# Side-chain substitutions in a nanobody directed at a Clostridium innocuum aminotransferase

The starting design was a 126-residue nanobody, and its target was a class I/II-fold, pyridoxal phosphate-dependent aminotransferase from Clostridium innocuum, possibly a single domain of it.

Target sequence: MDGGEGLAEGFEPLHQCQQKTAQHYLKTQLPELHAVESQATYLLWIDCHVLHPFVDQFCDFLHKEHGLLVSKGSAYGKSGEDFIRINIACPNALMRTGLKRLSKGYRAFTKQFSECR

Starting nanobody: QVQLVESGGGPVEAGGSLRLSCAASGRTSRIYAMAWFRQAPGKEREFLSVLLASLGLTSIADSVKGRFTMSRDPAKITVYLQMNGLKPEDTAVYYCAAIRRLSQSPSPSPSEYDDWGQGTQVTVSS

The two are predicted to dock like this:
């Protein structure tokens, strides 16, 4: 069950393409969250500071209510507490499904009070 | 556009309790989050607590954790601050604030909040 991280040497152009696709999706469908511009990697970091201080709760909500497991940036120190991380080393269709779940979960998480008309 | 009206302040003896209320009103405004701040004489506004509208999740400042609790009335756009074990250091004007735009963070920074009430005075005597 060990991941073949040594097998990733030929993936740099692919990860860059997947990073760019995910960043475009977020920019168009979920502009409140910002993908961190990064080196081509298997990991997509997303700045969720607009949800501070509820970012960890957002991760739990995504998992519990939308079936989307993301890594909490808080696990990587205080500087990461407003970030989440998504592994994009997966087929494009699966990546797009995860991004759709992220967007749907965000809208449910941030639903506003309704006032009387 | 949104009016916030705090109530429930007043004099109280040390060790006592108070419950503050903040009622929101307005034509059709939406509220993403509501928060409590306070301002003691000669000091800057201090964040106390914030409540996220959709799920009722709360975050509370470490300085008052265990003594203050924020809650809401689900039937109205009204939030509460329950204050127990009051100390003279809690003497301040208490403000309700709200965020209506999702681009604004429900963080401790006062600059993130769109709307503010006029405040209610809490005075804790020894």
């Amino acid at each position: 069950m060990d991941g073949g991280e040594g097998l990733a040497e030929g993936f740099e152009p692919l990860h860059q393409c997947q990073q760019k696709t995910a960043q475009h999706y977020l920019k168009t469908q979920l502009p409140e969250l910002h993908a961190v511009e990064s080196q081509a990697t298997y990991l997509l970091w997303i700045d969720c500071h607009v949800l501070h201080p509820f970012v960890d709760q957002f991760c739990d909500f995504l998992h519990k209510e939308h079936g989307l497991l993301v890594s909490k940036g808080s696990a990587y120190g205080k500087s990461g507490e407003d970030f989440i991380r998504i592994n994009i080393a997966c087929p494009n269709a699966l990546m797009r499904t995860g991004l759709k779940r992220l967007s749907k979960g965000y809208r449910a998480f941030t639903k506003q009070f309704s006032e009387c008309r | 556009q949104v009016q916030l009206v705090e109530s429930g302040g007043g004099p109280v003896e040390a060790g006592g309790s108070l419950r503050l209320s903040c009622a929101a009103s307005g034509r059709t405004s939406r509220i993403y989050a509501m928060a409590w701040f306070r301002q003691a004489p000669g000091k800057e506004r201090e964040f106390l607590s914030v409540l996220l509208a959709s799920l009722g999740l709360t975050s509370i400042a470490d300085s008052v954790k265990g003594r203050f609790t924020m809650s809401r009335d689900p039937a109205k756009i009204t939030v509460y601050l329950q204050m127990n074990g009051l100390k003279p250091e809690d003497t301040a004007v208490y403000y309700c604030a709200a965020i209506r735009r999702l681009s604004q963070s429900p963080s401790p920074s006062p600059s993130e909040y769109d709307d503010w009430g006029q405040g209610t005075q809490v005075t804790v005597s020894s």

Residues are numbered sequentially along each chain, with no antibody scheme. Every structure and every effect on binding came from computational prediction, and none was measured.

The nanobody sat across target helices and neighbouring loops. Its CDR2 residues V50, L52, L55, L57 and S59 covered a patch formed by the target's F54, F61 and F109. Binder I31, M34, A53, R72 and I77 gathered around target F113, while binder Y32 and L102 rested on target T110. In CDR3, S105 and P106 met the target stretch from H49 to F54. Each round was built on and compared with the best design so far, the incumbent.

Round 1. The binder received R to L at position 27 and L to H at position 102. R27 had no stable contact, whereas L102 lay against target T110. In this variant, predicted recognition of the target was far poorer. No reliable bound arrangement emerged, so the loss could not be assigned to either substitution.

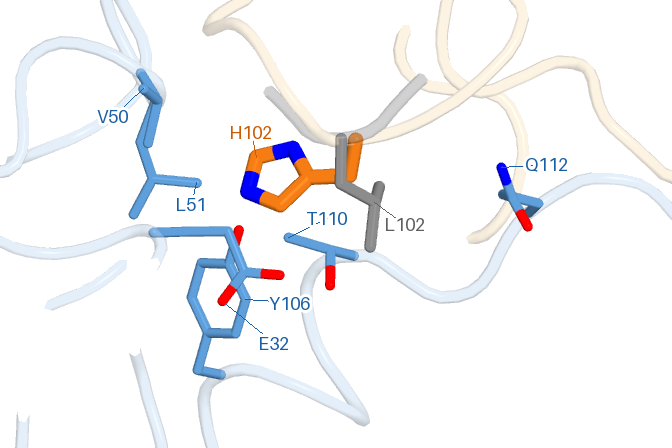
L to H at position 102, overlaid on the incumbent's pose near target Y106 and T110, with the old side chain gray, the new one orange and target residues blue. In every panel, a dashed line is a polar contact in that particular model; the text counts only contacts that most of the models share.

Round 2. CDR1 took R to S at position 30 and Y to N at position 32. R30 had grazed target Q112, and Y32 had covered target T110. With both made, binding was expected to be much poorer, and the complex was uncertain. Losing the aromatic cover over T110 was a plausible cause, though it was not tested alone.

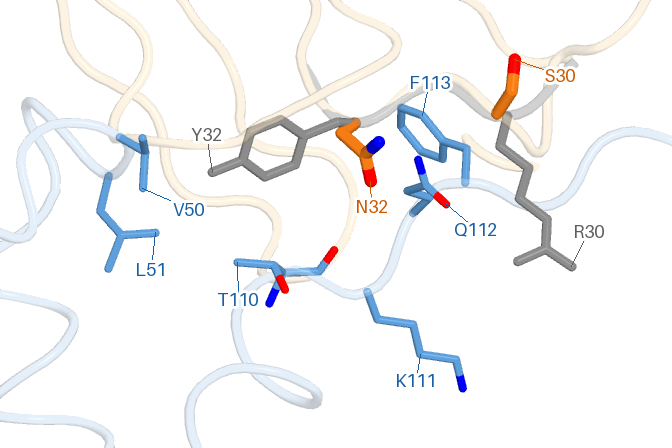
R to S at position 30 and Y to N at position 32, overlaid on the incumbent's pose near target T110 and Q112.

Round 3. The substitutions were S to Y at position 29, L to F at position 102 and Q to E at position 104. The old residues had, respectively, brushed target E115, rested on T110 and brushed V50. The variant was predicted to bind far less strongly and could not be placed with confidence. Added bulk or the new charge might have been responsible.

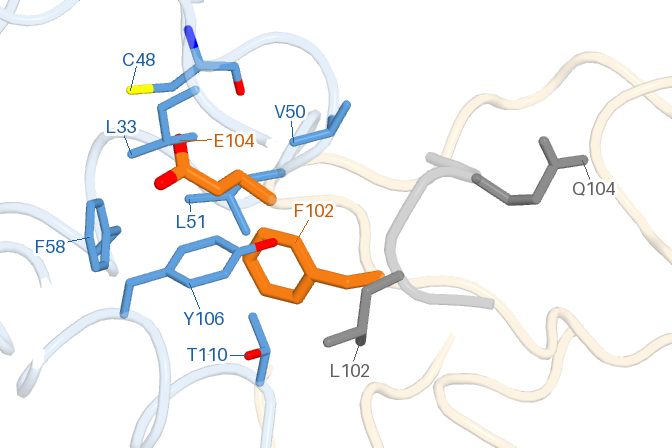
L to F at position 102 and Q to E at position 104, overlaid on the incumbent's pose near target V50, Y106 and T110.

Round 4. CDR2 took L to E at position 57, where leucine had nestled against target F54, Q57 and F109. When introduced into this binder, the substitution severely impaired modelled binding, leaving no dependable pose. A carboxylate pays heavily for leaving water, and the phenylalanine rings probably offered little in return.

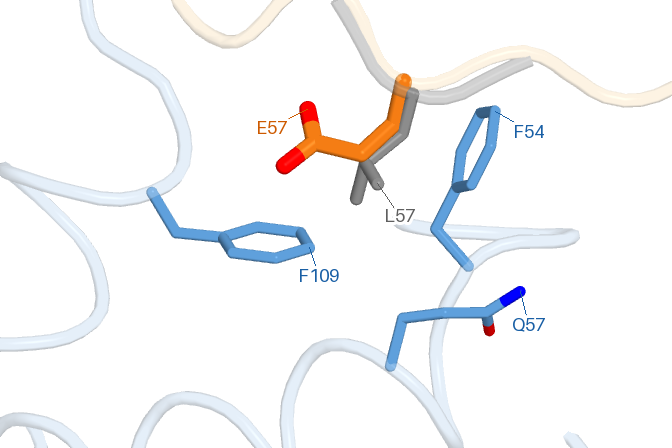
L to E at position 57, overlaid on the incumbent's pose beside target F54, Q57 and F109.

Round 5. The substitution was S to G at position 103, a CDR3 residue that only skimmed target V50. Under this change, predicted affinity moved downward. Glycine kept the same faint contact, so contacts did not explain the drop. Its extra backbone freedom may have loosened the loop.

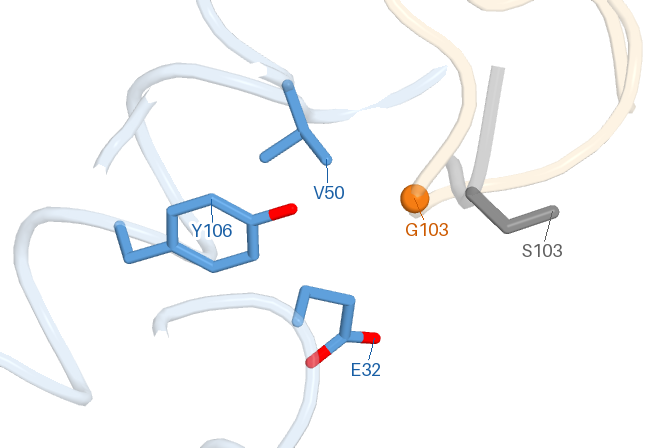
S to G at position 103, with target E32, V50 and Y106.

Round 6. The binder received L to K at position 51, S to L at position 105 and S to R at position 107. L51 had grazed target F113, and S107 target H52. S105 had touched target V50 and hydrogen-bonded to the backbone of target H49 and H52. In this variant, computed recognition was far poorer, with no credible complex. Leucine cannot make serine's side-chain hydrogen bonds, but the added positive charges were also suspects.

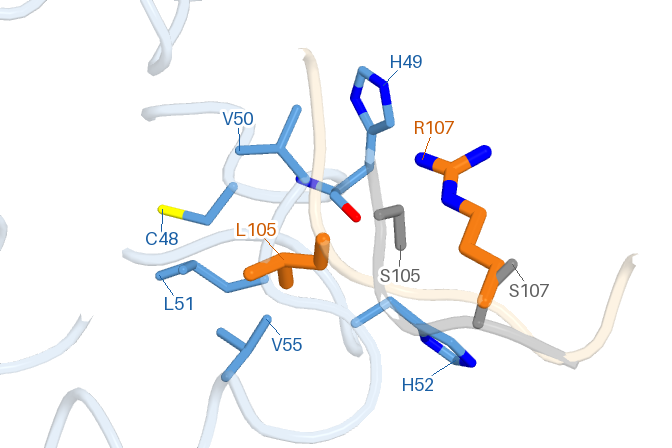
S to L at position 105 and S to R at position 107, overlaid on the incumbent's pose near target H49, V50 and H52.

Round 7. The substitution was A to L at position 53, where alanine sat against target Q112 and F113. With this made, binding was expected to be much poorer, and no pose could be trusted. Leucine's forked side chain may have fitted awkwardly against the target loop as it lay in this design.

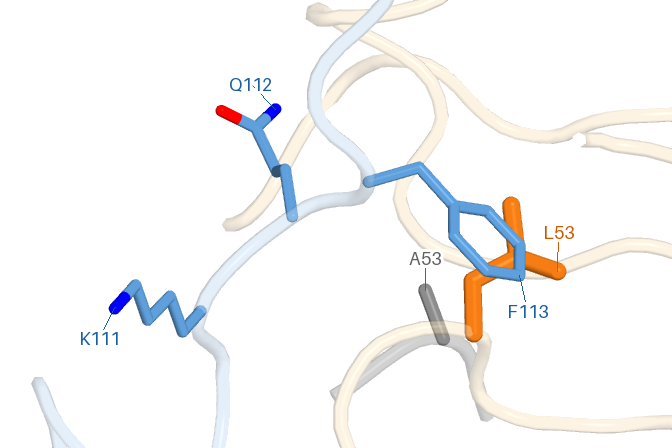
A to L at position 53, overlaid on the incumbent's pose beside target K111, Q112 and F113.

Round 8. Y to M at position 32 was combined with A to W at position 53. The tyrosine had contacted target T110, and the alanine target Q112 and F113. The variant was predicted to bind far less strongly, without a settled pose. Either the missing tyrosine ring or the broad, rigid indole could have accounted for this.

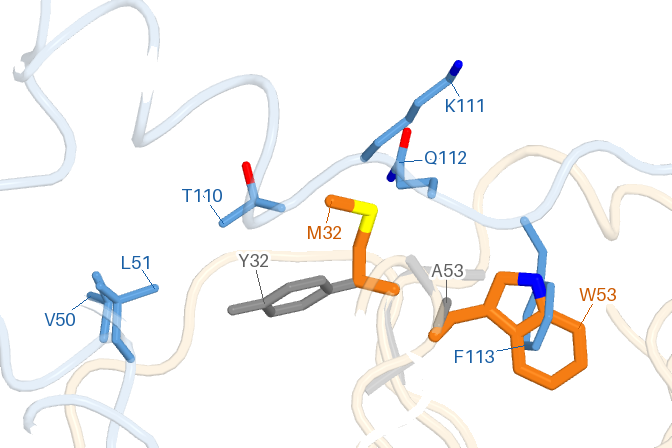
Y to M at position 32 and A to W at position 53, overlaid on the incumbent's pose near target T110, Q112 and F113.

Round 9. The substitutions were S to G at position 54, L to H at position 102 and S to D at position 109. Binder S54 had touched target K111 and hydrogen-bonded to the backbone of target F109 and K111. L102 had lain on target T110, and binder S109 had no lasting contact. Together the changes improved predicted binding, and the variant became the incumbent. G54 kept only the backbone bond to K111, D109 stayed clear of the target, and binder A53 lost target Q112. H102 touched target T110 and Q112 and hydrogen-bonded to the T110 backbone. A ring that both packs and bonds may have helped, though the credit could not be divided. Its acceptance here cast suspicion on the position 27 substitution in round 1.

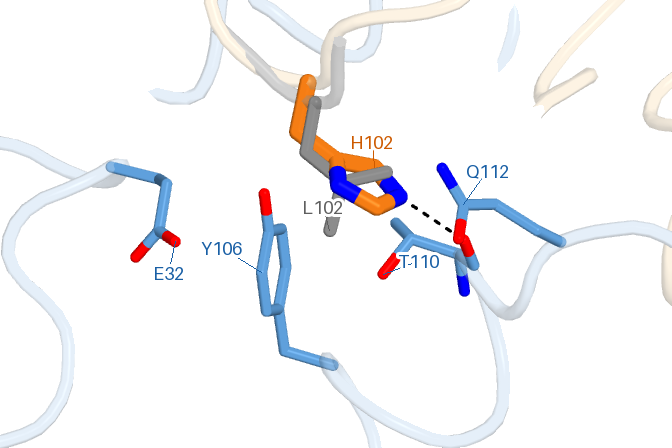
L to H at position 102, with target E32, Y106, T110 and Q112.

Round 10. CDR2 took L to R at position 52, where leucine had bridged target F54 and F109. Under this substitution, predicted affinity moved sharply downward, and the binding position became uncertain. As at position 57, a charged group probably suited this nonpolar patch badly.

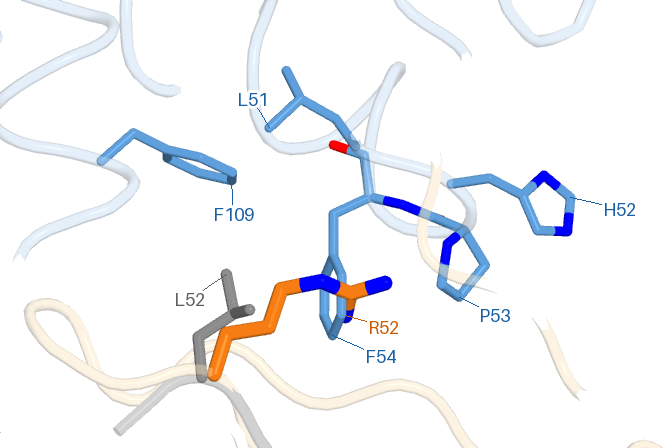
L to R at position 52, overlaid on the incumbent's pose near target F54 and F109.

Round 11. The substitution was L to Y at position 55, whose leucine leaned on target F61 and F109. In this variant, modelled recognition was far poorer. Tyrosine still reached both rings, so the contacts alone gave no explanation. Its size or its hydroxyl may have strained the fit.

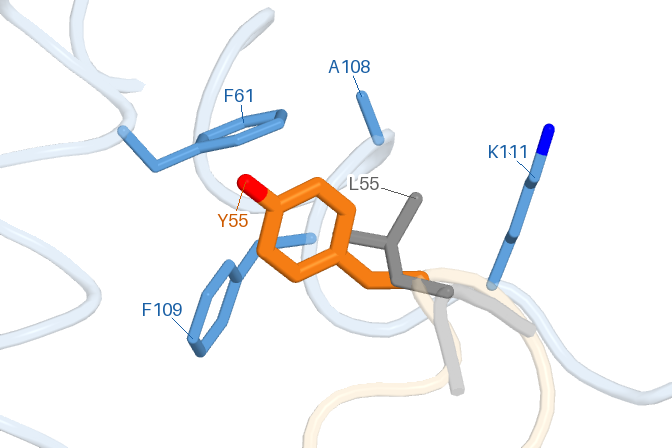
L to Y at position 55, with target F61, A108, F109 and K111.

Round 12. The same leucine, against target F61 and F109, was changed by L to S at position 55. With this made, binding was expected to be much poorer. Serine touched only F109, and its small polar side chain probably supplied too little hydrophobic surface.

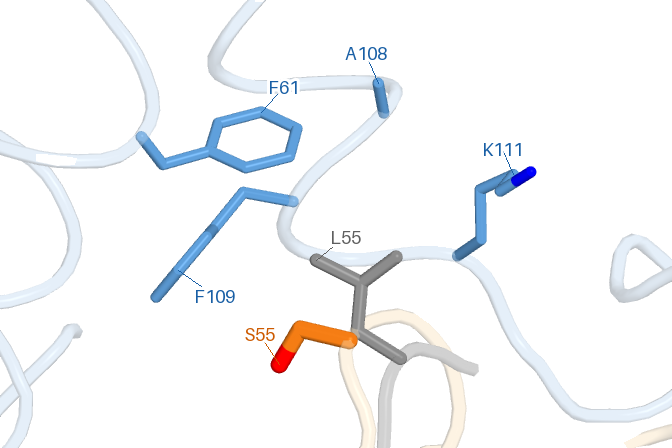
L to S at position 55, with target F61, A108, F109 and K111.

Round 13. I to L at position 31 accompanied L to V at position 55. I31 had shared a backbone hydrogen bond with target F113, and L55 had contacted target F61 and F109. The variant was predicted to bind more strongly and became the incumbent. L31 kept the backbone bond, while V55 touched only F109. Binder H102 exchanged its hydrogen bond to target T110 for one to target E32 and reached target Y106. Binder A53 eased away from F113, and G54 lost its bond to target K111. Since valine, like serine, gave up F61, nonpolar character at position 55 seemed to matter more than that contact. Neither substitution was tested alone.

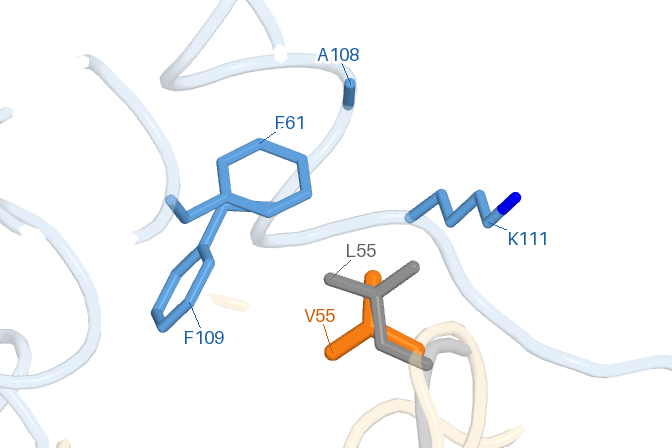
L to V at position 55, with target F61, A108, F109 and K111.

Round 14. CDR3 took R to K at position 101, where arginine only brushed target Q112. When introduced, the substitution had essentially no effect on predicted binding, and the incumbent stayed. Lysine preserved both the charge and the glancing contact, which probably explained the tolerance.

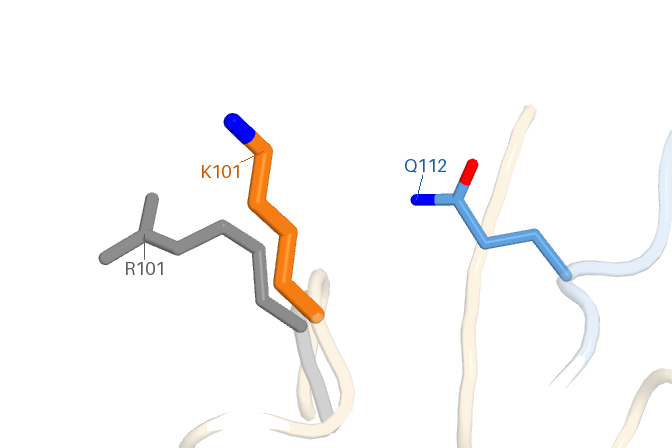
R to K at position 101, with target Q112.

Round 15. S to D at position 29 was paired with S to R at position 107. S29 had skimmed target F113, S114 and E115, while S107 now shared a backbone hydrogen bond with target H52. Under these changes, computed affinity moved far downward, with no convincing pose. Aspartate might have repelled E115, but arginine at 107 had also featured in round 6, so the cause stayed open.

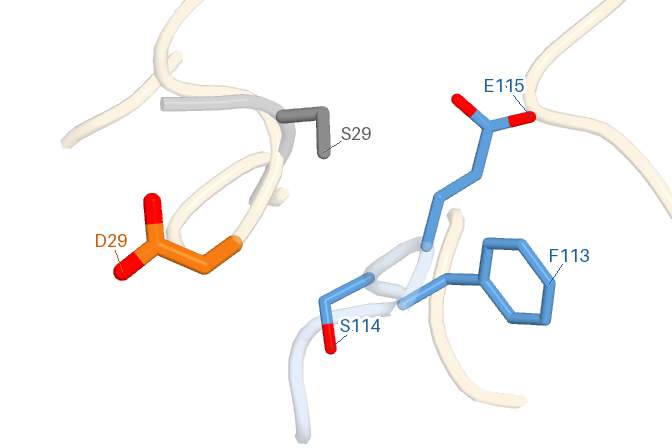
S to D at position 29, overlaid on the incumbent's pose near target F113, S114 and E115.

Round 16. The substitution was P to Y at position 106, where proline fitted against target L51, H52 and F54. In this variant, predicted recognition was far poorer. Tyrosine retained L51 and F54 and formed a backbone bond with H52, while binder L31 and Y32 gained contacts with target F113 and Q112, respectively. However, binder R100, H102 and S105 lost their hydrogen bonds to target Q112, E32 and H52. Proline's rigidity had probably held CDR3 in shape for those bonds.

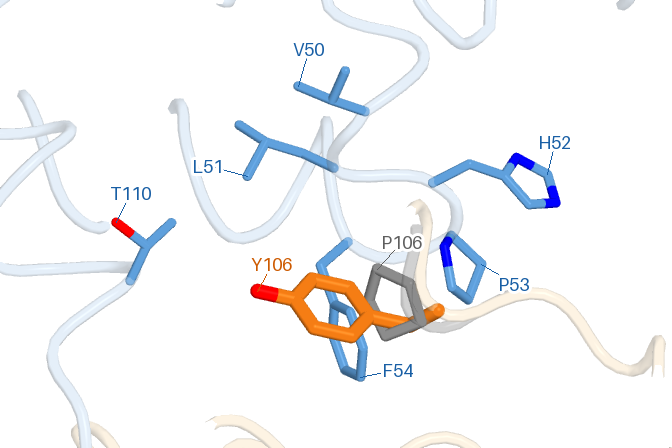
P to Y at position 106, with target L51, H52 and F54.

Round 17. The substitution was A to M at position 53, where alanine by now only grazed target F113. With this made, binding was expected to be better, and the variant became the incumbent. M53 packed against F113, binder V55 reached target F61, and binder H102 moved its hydrogen bond from target E32 to Y106. Flexible, unbranched methionine may have adapted where leucine and tryptophan could not, although those had been tried before the neighbouring positions changed.

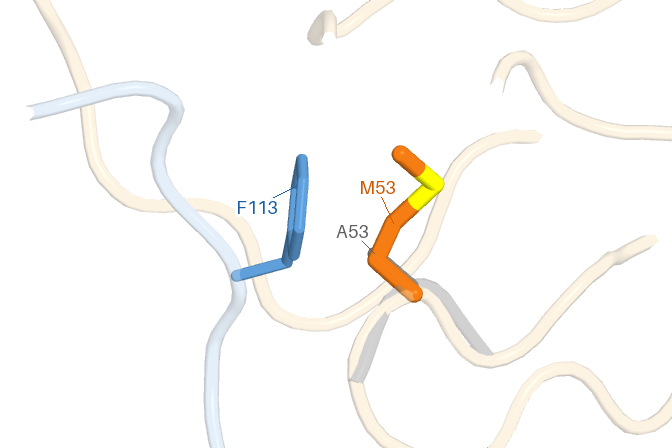
A to M at position 53, with target F113.

The round 17 design was the best overall, with a confidently modelled interface and far better predicted binding than the start. It carried I to L at position 31, A to M at 53, S to G at 54, L to V at 55, L to H at 102 and S to D at 109.

Final nanobody: QVQLVESGGGPVEAGGSLRLSCAASGRTSRLYAMAWFRQAPGKEREFLSVLLMGVGLTSIADSVKGRFTMSRDPAKITVYLQMNGLKPEDTAVYYCAAIRRHSQSPSPDPSEYDDWGQGTQVTVSS

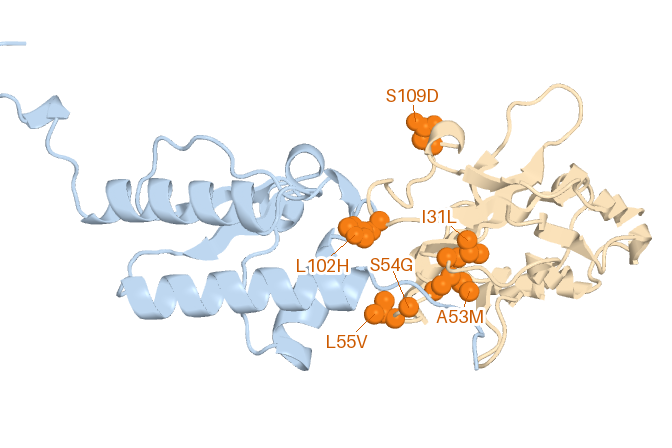
The whole final complex, with the target pale blue, the binder pale orange and side chains that differ from the start as orange spheres.

The predictions favored aliphatic cover for the target's F54, F61 and F109, supplied by binder V50, L52, V55 and L57. Around target F113, they favored methionine at binder position 53, with R72 and I77 alongside and a backbone bond from L31. At target T110, the preferred design kept binder Y32 and used H102, which also hydrogen-bonded to target Y106. Near target H52, it kept a small hydrogen-bonding serine at binder position 105 and a rigid proline at 106.

The predictions disfavored charge at binder positions 52 and 57, tyrosine or serine at 55, glycine at 103, tyrosine at 106 and, in the starting design, leucine at 53. Replacing binder Y32 or S105, or putting arginine at 107, fared badly only alongside other substitutions, so those were weaker warnings.